# Fitting a nanobody to a sulfur transfer protein

The surface this nanobody covers, on a sulfur transfer protein from Pelotomaculum, is a patch of strands bearing leucines and a tyrosine, together with neighboring loops and a glycine-rich tail.

Target sequence: MVTVKLHTFLKKYHPAGGEVNRIEYRKGMTVQEVLEHLGLDAGAVGLILVNSRLARANCELAEGDAIDLYPVFGGG

Starting nanobody: EVQLVESGGGQVETGGSLRLSCQASGSIDSIYFTAWFRQRPGKEREFVATIADEDGSATYGSSVKGRFTISRDNAKSTVYLQMNSLKPEDTAVYYCYAKTRAGSSWGQGTQVTVSS

Numbering is sequential along each chain and follows no antibody scheme. The target's strands supply G46, L47, L49, Y70 and P71, and its loops supply T8, S52, R53, L54 and the tail from V72 to G76. The binder has three variable loops, CDR1 to CDR3, on a supporting framework. All structures and binding outcomes here come from computation, not measurement.

## Trial 1

The starting design has no reliable modelled position on the target. What happens if its CDR2 takes A to N at position 52?

Predicted binding stays about the same, so the starting design is kept. The variant cannot be placed reliably either, leaving no contacts to interpret.

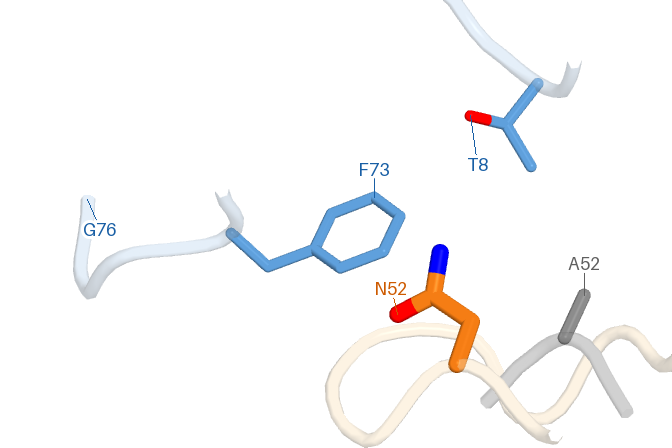
A to N at position 52 is shown with target T8, F73 and G76, with the old side chain gray, the new one orange and target residues blue. Here and below, any dashes link polar atoms that lie close in one sampled model; the description keeps to bonds found in a majority of the models.

## Trial 2

With no dependable starting contacts to go on, how do F to I at position 33 in CDR1 and E to S at position 54 in CDR2 fare?

The pair ranks better and becomes the best design so far. The binder now settles into place, with its I33 against target G46 and F73 and its S54 against target F73. Less bulk or the loss of a charge may ease the approach to this nonpolar surface, but neither mutation is tested alone.

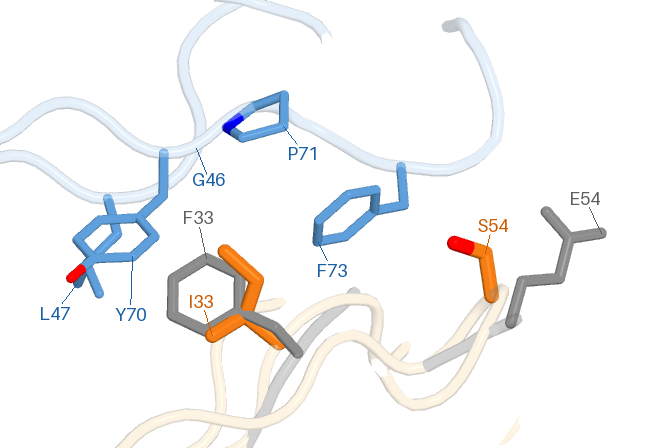
F to I at position 33 and E to S at position 54 appear with target G46, L47, Y70, P71 and F73, the old binder overlaid on the new pose.

## Trial 3

Binder Y32 in CDR1 rests on target G46 and V72, while binder S104 in CDR3 makes no lasting contact. What follows from Y to F at position 32 with S to G at position 104?

Together they are predicted to strengthen binding, and both are carried forward. Binder F32 keeps the same partners, while binder I33 shifts from target G46 to Y70. Shedding a hydroxyl may suit the nonpolar site, though the glycine could also contribute.

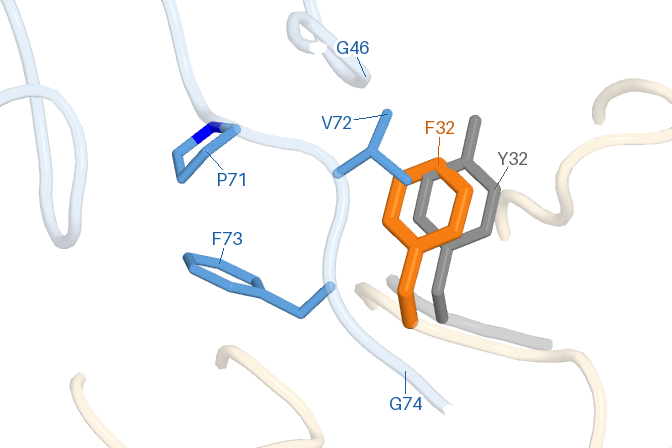
Y to F at position 32 is shown with target G46 and P71 through G74.

## Trial 4

Binder A52 now lies against target F73. What does A to N at position 52 do in this setting?

This variant is expected to be a stronger binder, and it becomes the best design so far. Binder N52 hydrogen-bonds to the backbone of target P71, V72 and G74. Target G74 also gains a backbone hydrogen bond with binder S54 and contact with binder D55, while binder I33 leaves target Y70. An amide suits exposed backbone because it both donates and accepts hydrogen bonds. The contrast with trial 1 suggests that it helps only once the loop is positioned.

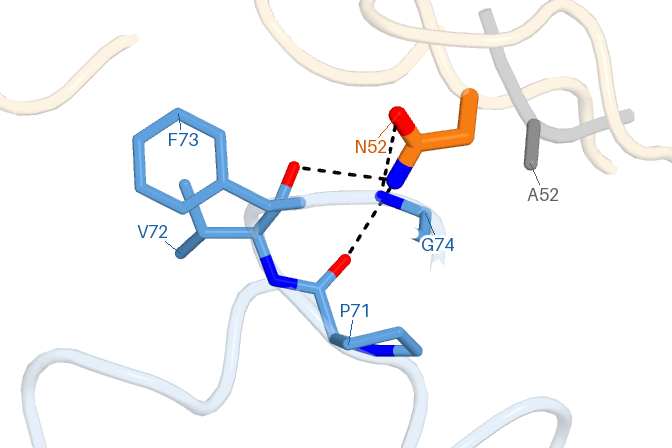
A to N at position 52 appears beside target P71 through G74.

## Trial 5

Binder Y97 in CDR3 sits against target L47 and L54. What is the effect of Y to D at position 97?

The design ranks far worse and is dropped. It no longer has a dependable placement, probably because a short, charged side chain cannot replace an aromatic ring against leucines.

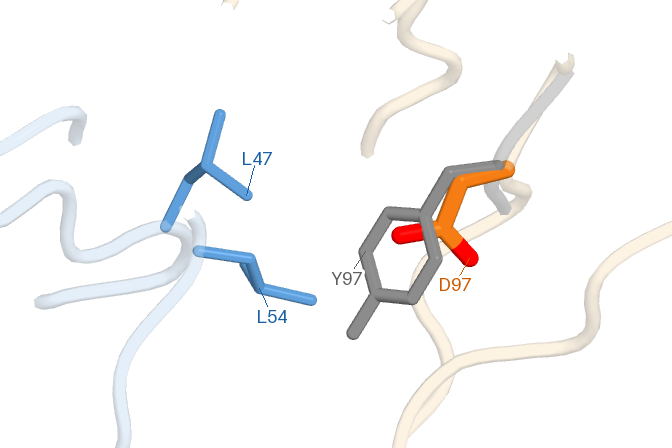
Y to D at position 97 is overlaid on the earlier pose beside target L47 and L54.

## Trial 6

Binder I33 touches target L47, and binder Y97 touches target L47 and L54. How does I to L at position 33 fare with Y to I at position 97?

The pair is predicted to weaken binding greatly and is discarded. The binder's position again becomes uncertain. Both replacements are hydrophobic, so shape seems to matter at one or both sites.

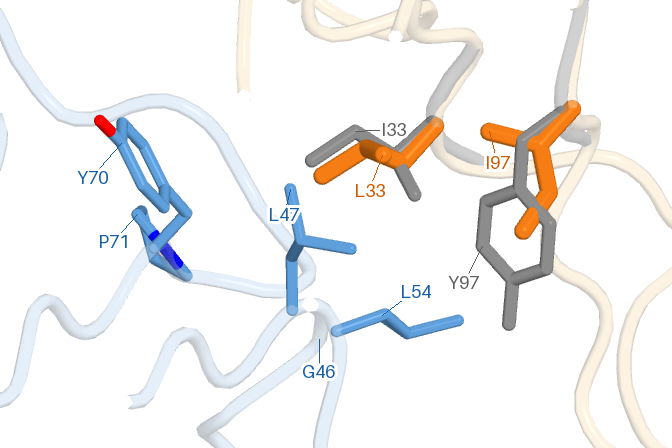
I to L at position 33 and Y to I at position 97 are overlaid on the earlier pose near target G46, L47, L54, Y70 and P71.

## Trial 7

In CDR2, binder A58 has no consistent partner, and binder T59 meets target H7 and Y70. What comes of A to R at position 58 with T to G at position 59?

The result ranks far better and becomes the best design so far. Binder R58 only grazes target T8, and binder G59 only grazes target Y70. Binder S57 gains contact with target T8, while binder N52 loses its bond to target G74. These contacts hardly explain so large a gain. Glycine may let the loop relax, but the credit cannot be divided.

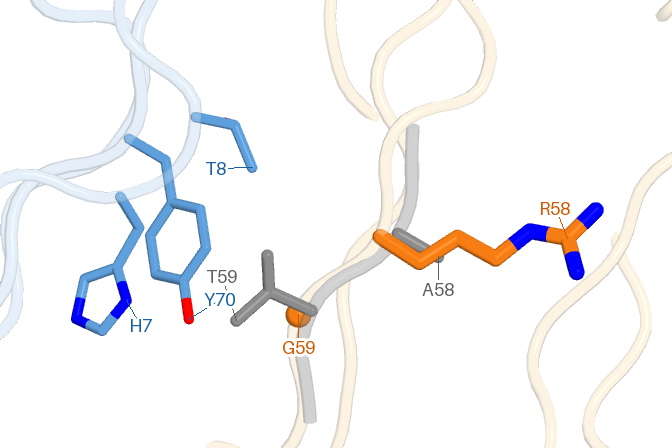
A to R at position 58 and T to G at position 59 appear with target H7, T8 and Y70.

## Trial 8

Binder I33 contacts target L47, and binder N52 bonds to the backbone of target P71 and V72. What about I to F at position 33 with N to V at position 52?

A much weaker binder is expected, so neither is kept. Binder F33 reaches target G46 and L47, but binder V52 merely brushes target P71. Binder F32, D55 and Y97 lose their links to target G46, G75 and L47, respectively. Valine's side chain cannot hydrogen-bond, and the added ring may displace its neighbors.

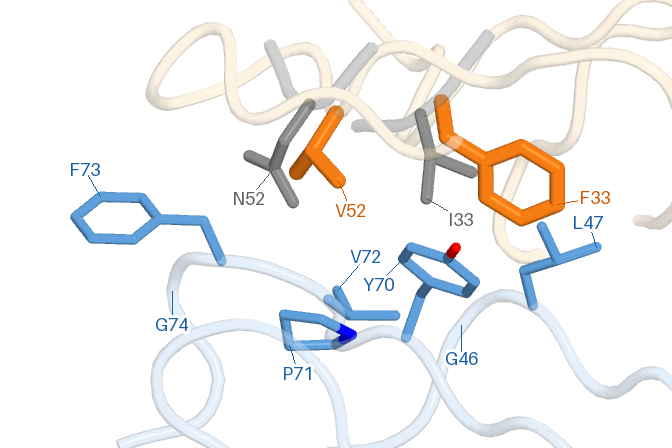
I to F at position 33 and N to V at position 52 appear with target G46, L47 and Y70 through G74.

## Trial 9

In CDR2, binder T50 lies against target L47 and Y70, while binder D55 touches target G74 and bonds to the G75 backbone. How do T to H at position 50 and D to L at position 55 fare?

They rank far worse and are dropped. Binder H50 keeps the same partners, and binder L55 touches target F73 and G74 without the hydrogen bond. Target G46 passes from binder F32 to I33. The missing bond or crowding by histidine could be responsible.

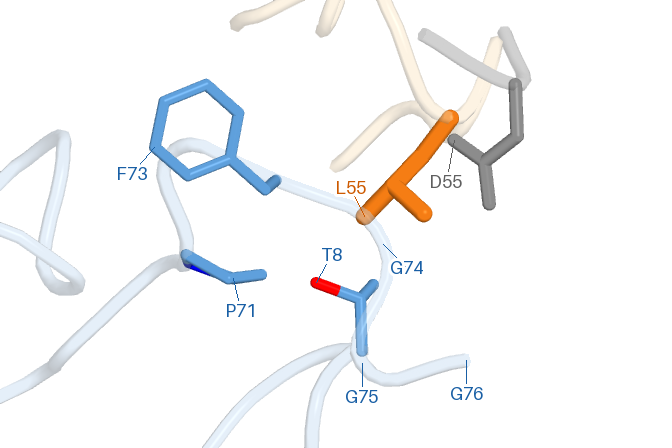
D to L at position 55 is shown with target T8, P71 and F73 through G76.

## Trial 10

Binder A35 in CDR1 just reaches target L47, and binder Y97 covers target L47 and L54. What follows from A to Y at position 35 with Y to E at position 97?

Binding is predicted to weaken sharply, and the pair is rejected. No reliable arrangement remains. As in trial 5, charge beside the leucines is a likely cause, though the new tyrosine may also lack room.

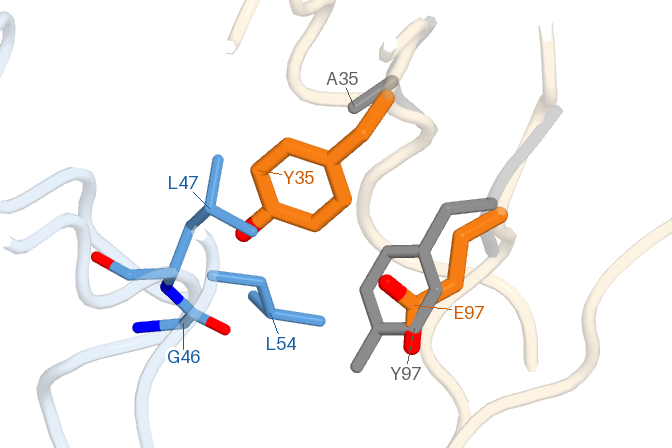
A to Y at position 35 and Y to E at position 97 are overlaid on the earlier pose near target G46, L47 and L54.

## Trial 11

Binder T50 contacts target L47 and Y70, while binder S54 touches target F73 and bonds to the G74 backbone. What do T to S at position 50 and S to D at position 54 do?

The variant ranks far worse and is set aside. Binder D54 preserves the serine's contacts, but binder S50 scarcely reaches its partners. Binder F47 loses target S52, and binder S57 loses target T8. Threonine's methyl group may supply useful packing, although a cost from the new charge cannot be excluded.

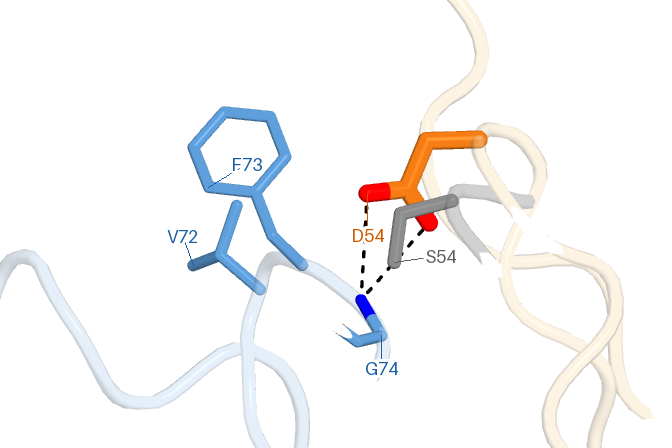
S to D at position 54 appears beside target V72, F73 and G74.

## Trial 12

Binder N52 hydrogen-bonds to the backbone of target P71 and V72. How does N to S at position 52 compare?

It is expected to give a weaker binder, so asparagine stays. The serine loses those bonds and only skims target G74. Although polar, it is probably too short to bridge the same backbone groups.

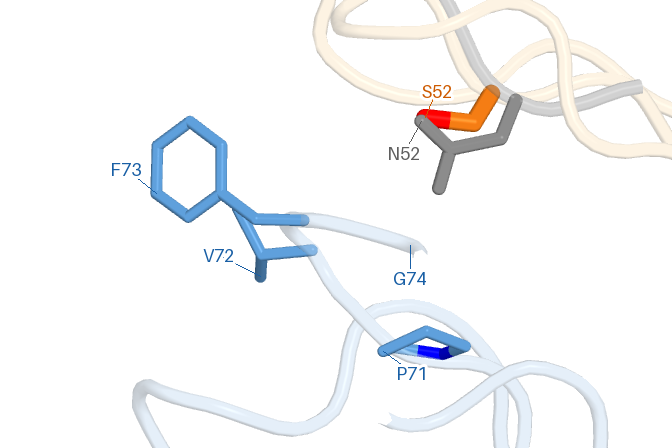
N to S at position 52 is shown with target P71 through G74.

## Trial 13

Binder S57 in CDR2 rests against target T8. What results from S to E at position 57?

The mutation is predicted to weaken binding greatly and is not kept. Binder E57 still meets target T8, but binder S54 loses target F73. A longer, charged side chain may shift the loop, though the contacts explain the size of the drop poorly.

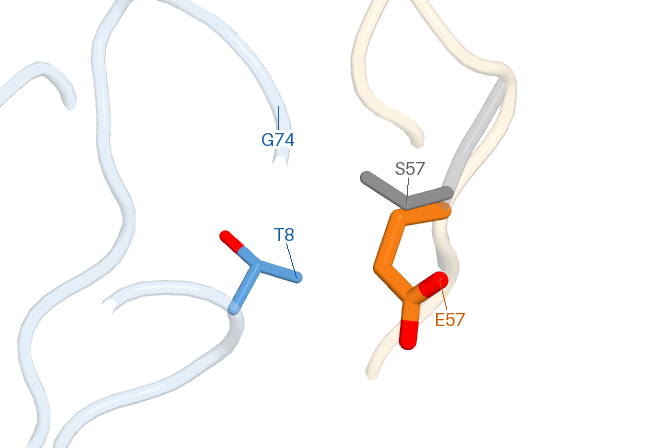
S to E at position 57 appears with target T8 and G74.

## Trial 14

Binder G59 has only glancing contact with target Y70. What happens with G to W at position 59?

The design ranks worse, and glycine remains. Binder W59 spreads over target H7, T8 and Y70, while binder S57 loses target T8. The ring may disturb the loop's fit at a cost greater than its added contacts repay.

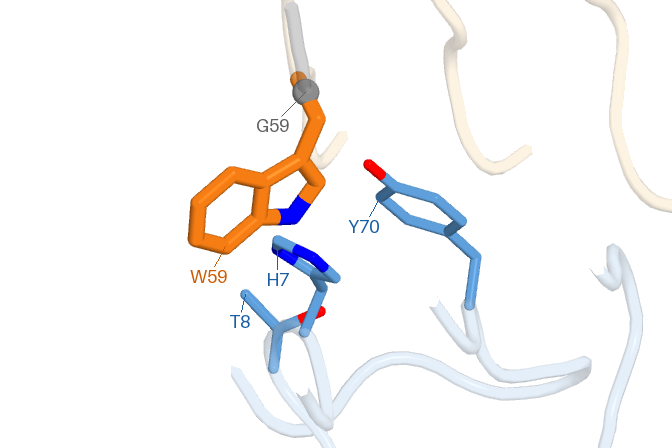
G to W at position 59 is shown with target H7, T8 and Y70.

## Trial 15

With binder N52 still bonded to the backbone of target P71 and V72, what does N to F at position 52 do?

Predicted binding is far weaker, and the mutation is dropped. Binder F52 leans on target Y70 and P71 without hydrogen bonds. Binder F32, F47 and S54 lose contact with target G46, S52 and F73, respectively, while binder I33 picks up target G46. The ring apparently both removes a polar anchor and shifts the interface.

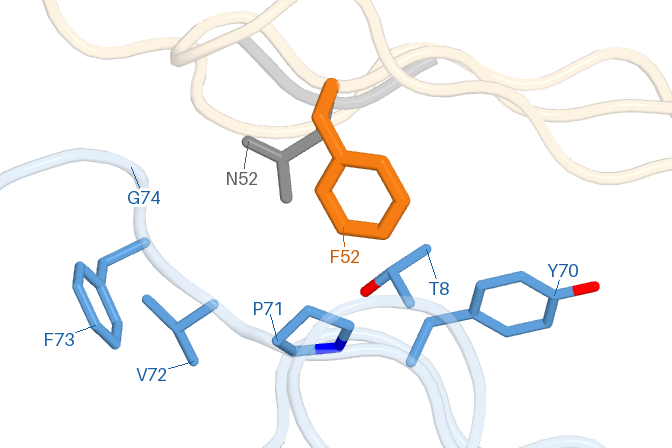
N to F at position 52 appears with target T8 and Y70 through G74.

## Trial 16

Binder F32 lies on target G46 and V72, and binder N52 bonds to target P71 and V72. How does F to E at position 32 fare with N to S at position 52?

The combination ranks far worse and is discarded. Binder E32 and S52 each keep only target V72, the serine through a backbone hydrogen bond. Binder F47 loses its packing against target S52, and binder K99 its bond to target G46. Serine alone costs less in trial 12, so glutamate probably adds harm by bringing charge to a nonpolar site.

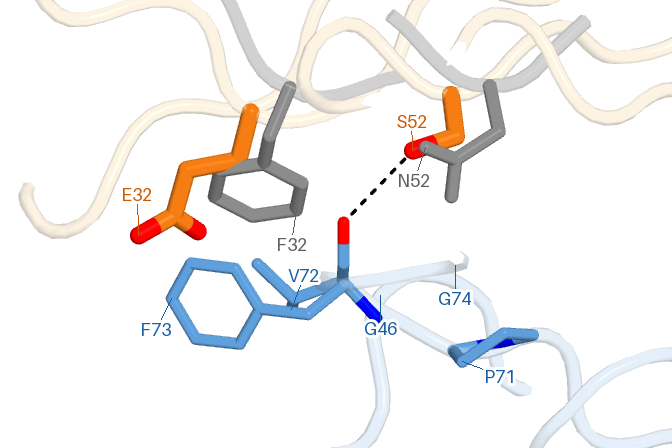
F to E at position 32 and N to S at position 52 appear with target G46 and P71 through G74.

## Trial 17

Binder I33 meets target L47, and binder G59 grazes target Y70. What comes of I to Y at position 33 with G to N at position 59?

This is expected to be a much weaker binder, and neither mutation is kept. Binder Y33 contacts target G46, L47, Y70 and P71 and bonds to the P71 backbone, while binder N59 meets target Y70. However, binder F47, S54 and S57 lose their links to target Y70, G74 and T8, respectively. Extra bulk at either position may push established contacts apart.

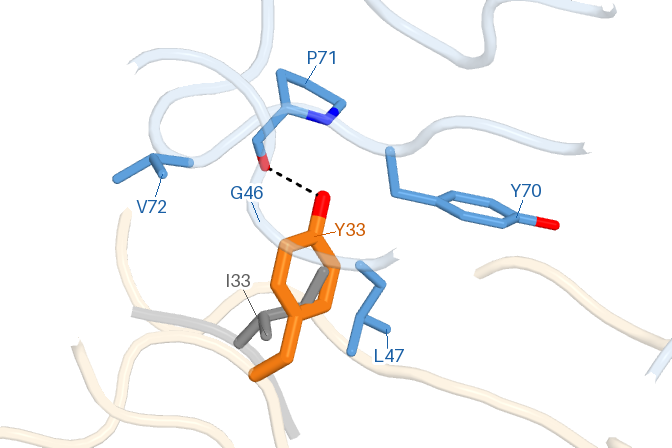
I to Y at position 33 is shown with target G46, L47, Y70, P71 and V72.

## What this target wants

The best design overall comes from trial 7: EVQLVESGGGQVETGGSLRLSCQASGSIDSIFITAWFRQRPGKEREFVATINDSDGSRGYGSSVKGRFTISRDNAKSTVYLQMNSLKPEDTAVYYCYAKTRAGGSWGQGTQVTVSS

It combines the mutations of trials 2, 3, 4 and 7, ranks far better than the start and has a confidently predicted interface.

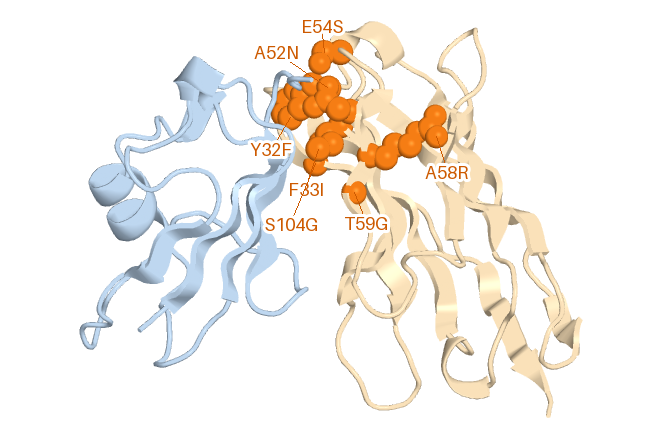
The final complex shows the target in pale blue and the binder in pale orange, with side chains that differ from the start as orange spheres.

The predictions favor hydrophobic cover for the strands. Binder F32 lies on target G46 and V72, binder I33 and T50 on target L47, and aromatic binder Y97 on target L47 and L54. Framework F37, F47 and W106 extend this cover across the target's leucines. Binder E44 forms a salt bridge with target R53, and binder F47 and K99 bond to the backbone of target S52 and G46, respectively. These framework residues and K99 are untested by mutation.

Along the target's tail, the predictions favor compact polar side chains that hydrogen-bond to backbone: binder N52, the best supported, with S54 and D55. Near target T8 and Y70, they favor small binder residues, S57 and G59, alongside R58, whose own contribution is unresolved.

The predictions argue against acidic residues at binder positions 32, 57 and 97, replacing N52, and bulk at position 59 or, less certainly, 33. They favor preserving the fit of neighboring residues over adding contacts at their expense.